The binder, a nanobody, covered a patch of helices, short strands and loops on a winged helix-turn-helix domain-containing protein from Holdemanella. All structures and changes in binding described here were computed, and none was checked by measurement.

Target sequence: MLKENIVDDSYLQFQDILLNKKEETLSCKNIKYQLSKYECSILSLLIRSELNTVPIWLVIEKVWQNMVDVDVKTVSLYISYVNRKLKALDSKAYIKFDEENIELCVNI

Starting nanobody: QVQLVESGGGLVQTGGSLRLSCAASGRSIINLYVGWFRQAPGKEREFVSSISAITGNTFYANSVKGRFTISRDNAKNTVYLQMNSLKAEDTAVYYCAALDVRDDDSGVISYTEYWGQGTQVTVSS

The two are predicted to dock like this:
Amino acid sequence: MLKENIVDDSYLQFQDILLNKKEETLSCKNIKYQLSKYECSILSLLIRSELNTVPIWLVIEKVWQNMVDVDVKTVSLYISYVNRKLKALDSKAYIKFDEENIELCVNI
Amino acid sequence: QVQLVESGGGLVQTGGSLRLSCAASGRSIINLYVGWFRQAPGKEREFVSSISAITGNTFYANSVKGRFTISRDNAKNTVYLQMNSLKAEDTAVYYCAALDVRDDDSGVISYTEYWGQGTQVTVSS
């Protein structure tokens, strides 16, 4: 349930990952990685969103406020950074990306 | 609930200009994110430009910056895309879209998307 993913004002969880919004860290199975603010914002937005899916133009608006040179390629780059960290954590979670949406998914 | 109707497409020469209109009905656009997307034959639909709800902040794809301008007229409930210095690669069906974003008191984000039927823009030499 989406409400279960919102632990408190500092923590978000999804499946096997825990996001600390204040420290900007991502953890899984007792391993923790530091995130950039953009990586943290992307994951926060996805975990908080209904169906864990967000249109690309909402990602740009919410994550890169006031930035003039952000496009789909910029979003794609940061998605790849997050996915690399999820893979290194051996998480079941990954972000699926297309030109219209990003979605936080689970490998079964 | 929200209907979007695009107009202003057509055939234009390279270097020419067109102004697209997106007329909304059913709701005021004042609290909606409104944007333009385009899809060329054989390609995925891509973001072109958007204008933020309430704040009016504008965003542009790099391929159109400096050439396209998005604006809105709240009194007419209409969003415009002024397209200048048109190139062959601007040929596509242009879609107007609107996004109603809701943030509830528990921190959950939800949204509803509305799409127009599209208007053809063709840029020829």
């Amino acid at each position: 349930m989406l409400k279960e993913n919102i632990v408190d004002d500092s923590y978000l969880q999804f499946q096997d990952i825990l996001l600390n919004k204040k420290e900007e860290t991502l953890s899984c199975k007792n391993i923790k990685y530091q995130l950039s603010k953009y990586e943290c914002s992307i994951l926060s937005l996805l975990i908080r969103s209904e169906l864990n899916t967000v249109p690309i133009w909402l990602v740009i608006e919410k994550v890169w406020q006031n930035m003039v040179d952000v496009d789909v390629k910029t979003v794609s780059l940061y998605i790849s950074y997050v996915n690399r960290k999820l893979k290194a954590l051996d998480s079941k979670a990954y972000i699926k990306f297309d030109e219209e949406n990003i979605e936080l998914c689970v490998n079964i | 609930q929200v209907q979007l109707v695009e107009s202003g497409g057509g055939l234009v020469q390279t270097g020419g200009s067109l102004r697209l209109s997106c007329a909304a009905s059913g709701r005021s656009i004042i609290n909606l994110y409104v944007g333009w997307f385009r899809q060329a034959p054989g390609k995925e639909r891509e973001f072109v430009s958007s204008i933020s709800a309430i704040t009016g902040n504008t965003f542009y794809a790099n391929s159109v910056k400096g050439r396209f301008t998005i604006s809105r007229d709240n009194a007419k409930n209409t969003v415009y895309l002024q397209m200048n210095s048109l190139k062959a690669e601007d040929t596509a069906v242009y879609y107007c879209a609107a996004l109603d974003v809701r943030d509830d008191d528990s921190g959950v984000i939800s949204y509803t998307e509305y799409w127009g039927q599209g208007t053809q823009v063709t840029v020829s030499s």

Numbering is sequential along each chain, not by an antibody scheme. At the start, the binder's framework and all three CDRs gathered around target Trp57. CDR2 met target Glu61, while CDR3 ran along target Arg48 to Pro55. Each variant was compared with its parent, the best design up to then.

## Position 35 in CDR1

With G35I present, the binder's predicted hold on the target loosened. Gly35 had only grazed target Trp57. Isoleucine packed against that ring, but binder Ser50 lost contact with it, suggesting that the added bulk disturbed an existing fit.

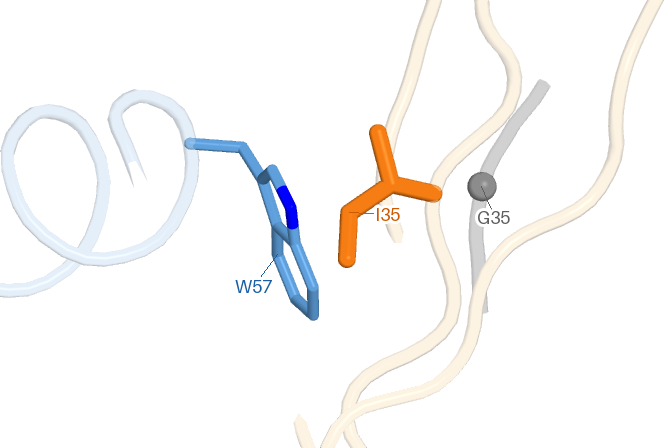
G35I beside target Trp57, with the old side chain gray, the new one orange and the target blue. In every panel, a dashed line is a polar contact in that particular model; a bond that most other predictions lack is treated as absent in the text.

## Position 103 in CDR3

D103E was predicted to enhance affinity. Both aspartate and glutamate formed a salt bridge with target Arg48, so the extra methylene may simply have let the charges meet more comfortably. This variant became the parent.

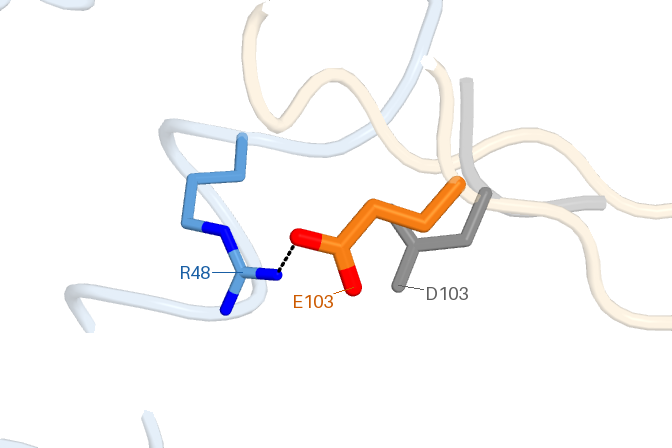
D103E with target Arg48.

## Positions 52 and 97

Given S52N and A97R, binding was expected to diminish. In CDR2, Asn52 lost the serine's hydrogen bond to target Glu61. In CDR3, Arg97 hardly reached target Trp57, where alanine had packed, and binder Leu99 also left the ring. A long, charged side chain may suit that hydrophobic spot poorly, but either mutation could have been responsible.

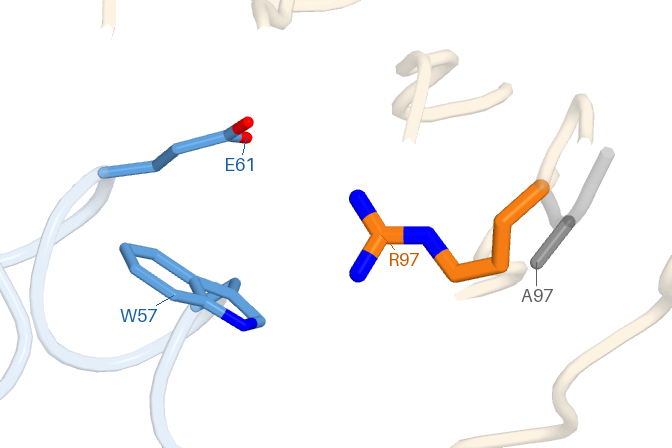
A97R with target Trp57 and Glu61.

## Positions 34 and 109

The variant carrying V34L and I109Y had lower predicted affinity than the parent. Position 34 remained marginal to target Trp57. Tyr109 kept the backbone hydrogen bonds to target Arg48 and Glu50, adding packing on Leu45 and another bond to Arg48. Binder Tyr111 gained contacts too, but Ala97 lost target Trp57, a loss that perhaps outweighed these gains.

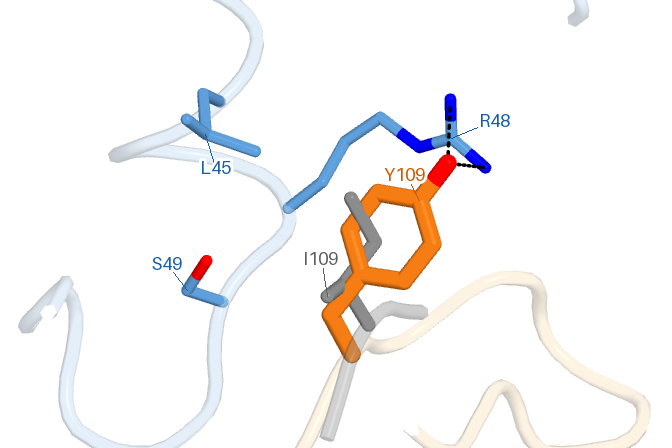
I109Y with target Leu45, Arg48 and Ser49.

## Position 113 in CDR3

Introducing E113Q left predicted affinity about where it was. Glutamate had brushed target Pro55 and Trp57, whereas glutamine hydrogen-bonded to Trp57. That bond brought no clear benefit here, and the parent stayed.

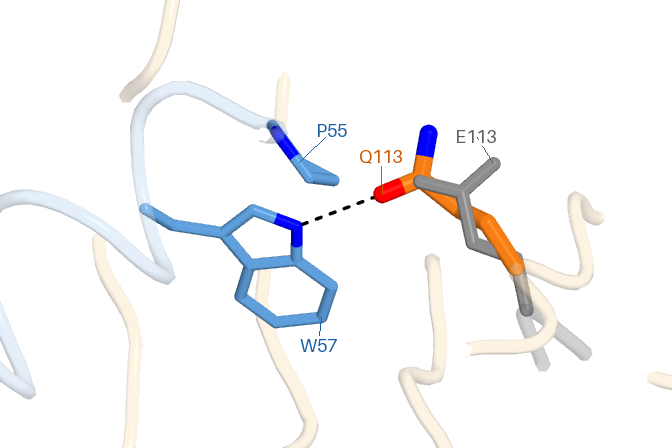
E113Q with target Pro55 and Trp57.

## Position 111 in CDR3

The modelled interaction of the Y111W variant roughly kept the parent's strength. Tyrosine had packed on target Val54 and Pro55; tryptophan added packing on Thr53 and a hydrogen bond to its backbone. Binder Ala97 lost target Trp57, possibly offsetting this, and the mutation was not retained.

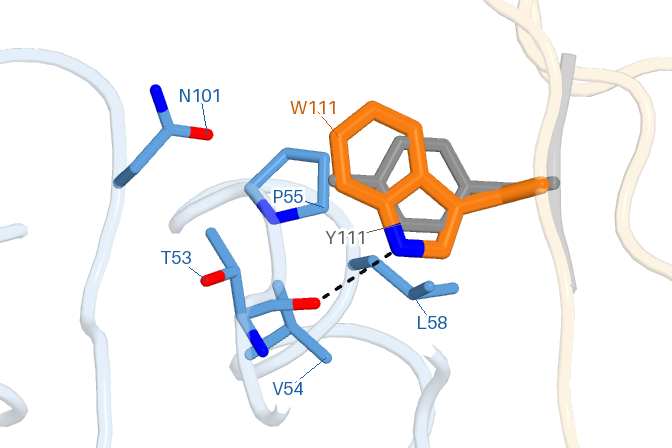
Y111W with target Thr53, Val54 and Pro55.

## Position 57 in CDR2

With N57S in the binder, the predicted grip held steady. Serine hydrogen-bonded to target Asn66, where asparagine had only skimmed Gln65 and Asn66. Such a bond may merely replace one to water, and the parent was kept.

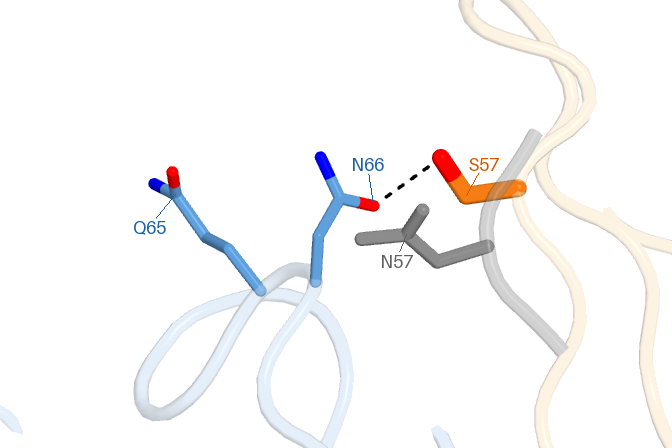
Binder N57S with target Gln65 and Asn66.

## Positions 35 and 97

G35W with A97M came out as affinity-reducing in the prediction. Trp35 packed on target Trp57, but Met97 made no lasting contact, and binder Tyr33, Ser50 and Leu99 all lost their packing on that ring. Binder Tyr33 did gain a hydrogen bond to target Lys62. The pair seemed to overfill the site.

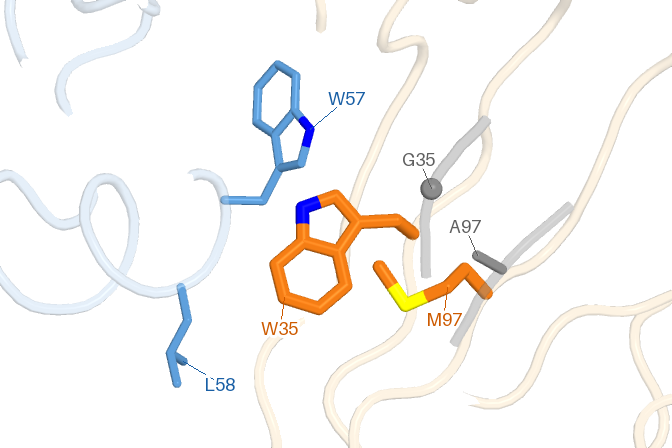
G35W and A97M with target Trp57 and Leu58.

## Isoleucine at 35 again

Given G35I, now alongside Glu103, much weaker binding was expected. Isoleucine again packed on target Trp57, this time as binder Ala97 lost it, and binder Tyr33 bonded to target Lys62. Crowding was again plausible, though the contacts did not explain the larger penalty.

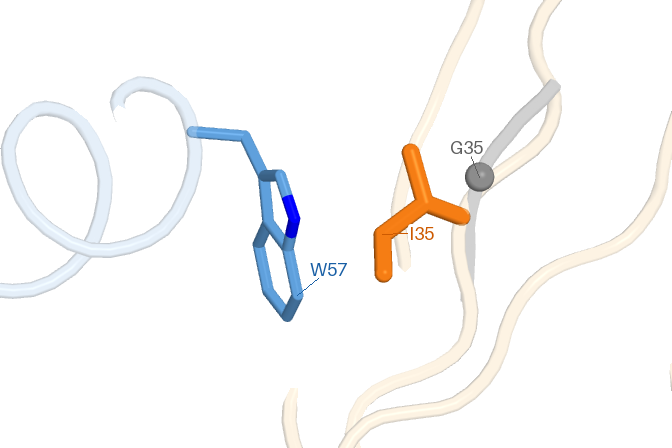
G35I with target Trp57.

## Positions 33 and 111

Combining Y33L and Y111W increased predicted affinity over the parent. Leu33 in CDR1 packed on target Trp57 and Glu61, as tyrosine had, and the backbone of binder Ala53 gained a hydrogen bond to Glu61. Trp111 kept target Pro55 but traded Val54 for Leu58. Since Y111W alone had been neutral, the smaller residue at 33 probably mattered, either by itself or together with the tryptophan. Both mutations were carried forward.

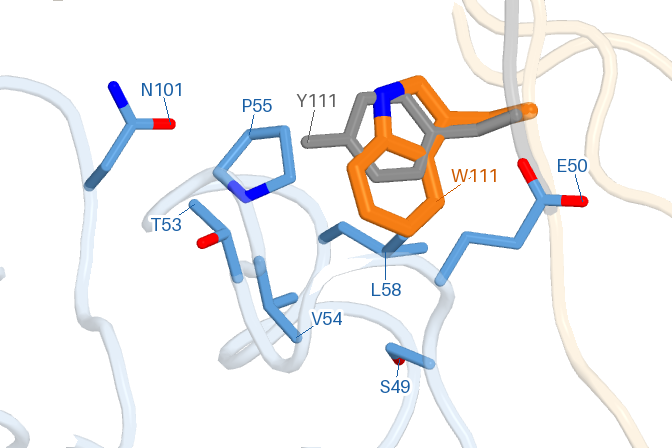
Y111W with target Val54, Pro55 and Leu58.

## Position 58 in CDR2

Introducing T58V kept computed affinity about the same. Neither threonine nor the similarly shaped valine made steady contact with the target, so the hydroxyl apparently mattered little. The parent remained.

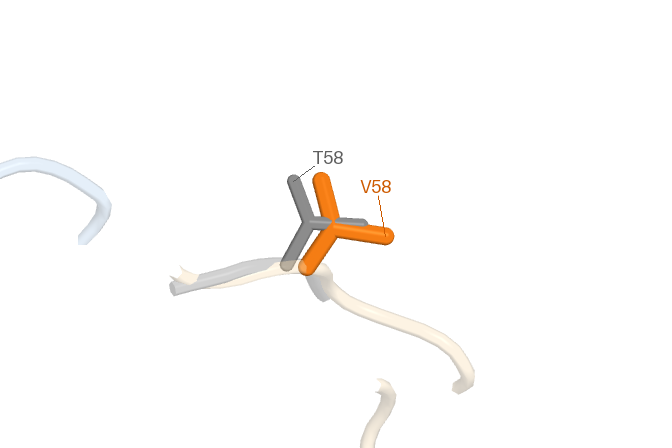
Binder T58V, with no target residue near enough to draw.

## Positions 35 and 110

The interaction made with G35S and S110T was predicted to lose a great deal of strength. Ser35 packed on target Trp57, and Thr110 in CDR3 lay against target Glu50 as serine had. Binder Leu99 gained target Pro55, while binder Asn62 lost its hydrogen bond to target Asp71. Even serine may be too much at 35, but it was not tried alone, and these modest shifts hardly explained so large a drop.

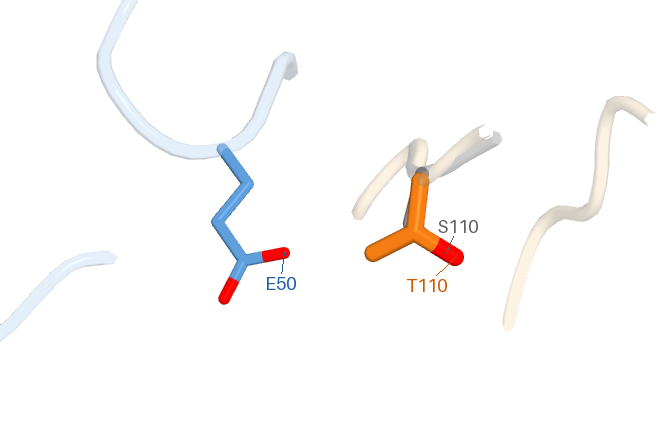
S110T with target Glu50.

## Positions 98 and 106

With A98V and S106I in CDR3, the modelled hold barely changed. Position 98 still only grazed target Trp57, and Ile106 lost the serine's faint contact with target Lys3 and Ile6. Binder Leu99 and Glu113 picked up contacts around target Pro55 and Trp57, but neither new side chain found a surface to pack on. Neither was kept.

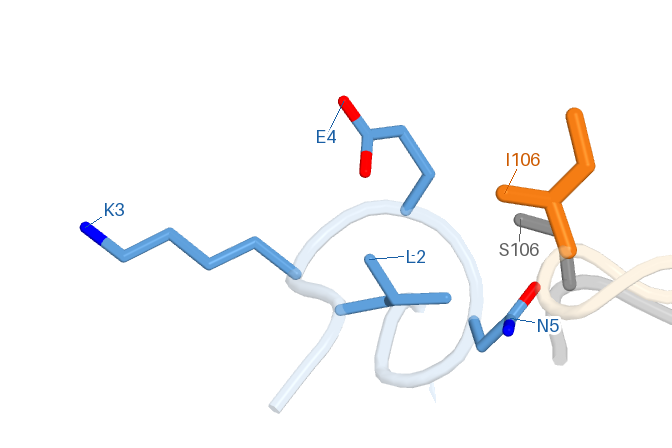
S106I near target Leu2, Lys3, Glu4 and Asn5.

## Position 55 in CDR2

T55E was predicted to be affinity-neutral. Glutamate gave up the threonine's slight contact with target Gln65 and Asn66. Binder Ser52 and Ala53 lost their hydrogen bonds to target Glu61, but new packing there by binder Ser52 and Phe59, and by binder Leu33 on target Leu58, may have compensated. The parent stood.

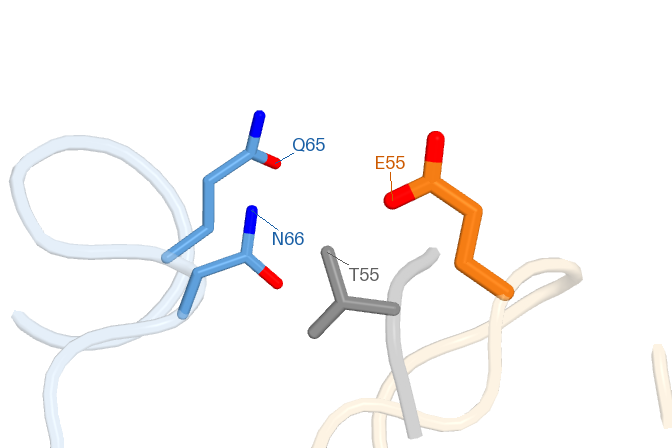
T55E near target Gln65 and Asn66.

## Positions 52 and 55

Given S52Y and T55I, binding was expected to be essentially unaltered. Ile55 made no steady contact, and Tyr52 and binder Ala53 no longer bonded to target Glu61. Binder Asn57 supplied a hydrogen bond to it instead, and Phe59 packed against it, so this glutamate seemed to accept different partners. The pair was not adopted.

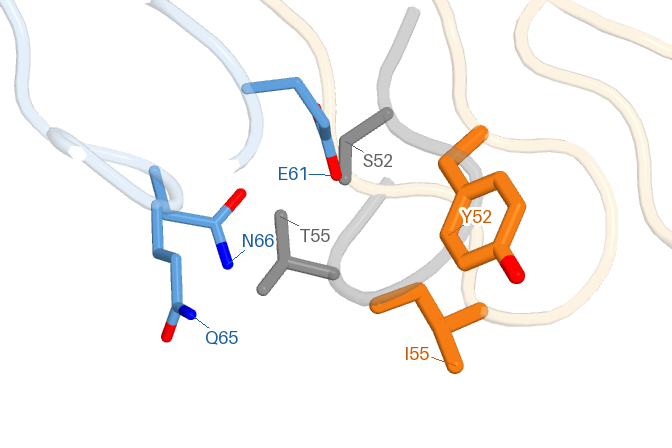
S52Y and T55I with target Glu61, Gln65 and Asn66.

## Tyrosine at 35

The G35Y variant fell below the parent in predicted affinity. Tyrosine packed on target Trp57, and binder Leu99 gained target Pro55. However, the binder's Ser50, Phe59 and Asn62 lost contact with the target's Trp57, Ile60 and Asp71, respectively. The ring probably occupied room that glycine had left for the target.

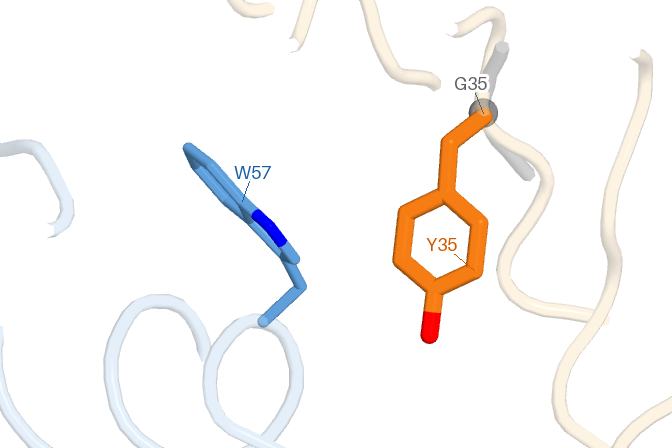
G35Y with target Trp57.

## Glutamine at 113 again

Introducing E113Q, now alongside Leu33 and Trp111, raised predicted affinity. Where glutamate had just brushed target Pro55, glutamine both hydrogen-bonded to target Trp57 and packed on it. Binder Leu99 gained target Pro55, while Trp111 lost target Leu58. The packing by Gln113, absent from the earlier neutral variant, suggested that its value depended on the surrounding residues. The mutation was kept.

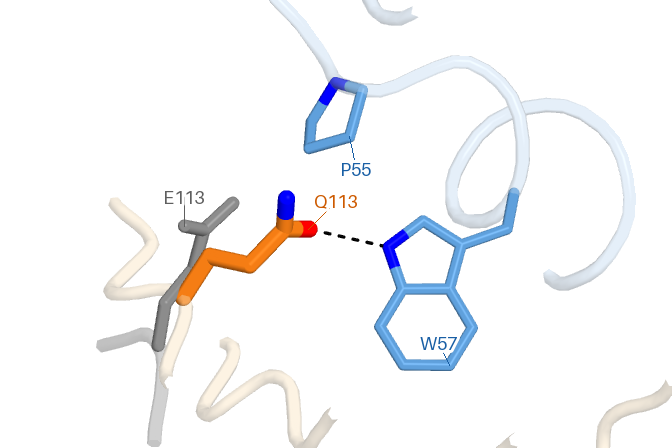
E113Q with target Pro55 and Trp57.

## What the target wants

The best design carried Y33L, D103E, Y111W and E113Q. It had a confidently modelled interface and was predicted to bind far better than the start.

Final nanobody: QVQLVESGGGLVQTGGSLRLSCAASGRSIINLLVGWFRQAPGKEREFVSSISAITGNTFYANSVKGRFTISRDNAKNTVYLQMNSLKAEDTAVYYCAALDVREDDSGVISWTQYWGQGTQVTVSS

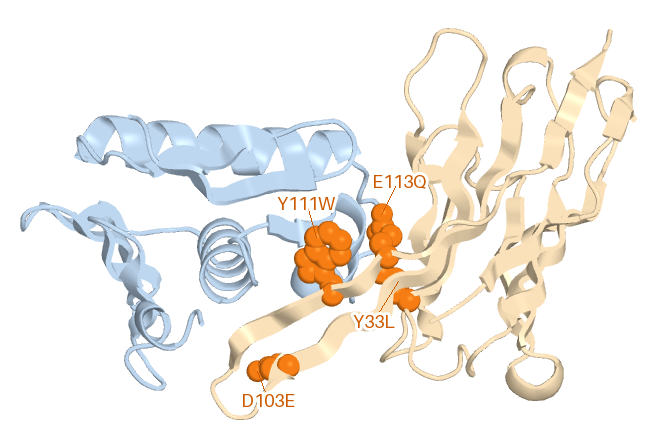
The final complex, with the target pale blue, the binder pale orange and the changed side chains as orange spheres.

The predictions favored a snug, largely hydrophobic cradle for target Trp57, built from binder Leu33, Phe37, Phe47, Ser50, Ala97 and Leu99, with the neutral amide of Gln113 at its edge. They favored leaving room at Gly35 and Ala97: every variant altering either fared worse, although 97 was never changed alone. Even new contacts with Trp57 were unhelpful when existing ones were lost.

Along CDR3, the predictions preferred glutamate at 103 opposite target Arg48, and accepted either tyrosine or tryptophan at 111 over target Pro55. The best design also kept backbone bonds from binder Ile109 to target Arg48 and Glu50, and hydrogen bonds from CDR2 to target Glu61. Salt bridges from framework Arg45 and Lys65 to target Glu100 and Asp69 persisted but went untested. The substitutions tried at peripheral binder positions 55, 57, 58, 98 and 106 offered no predicted advantage.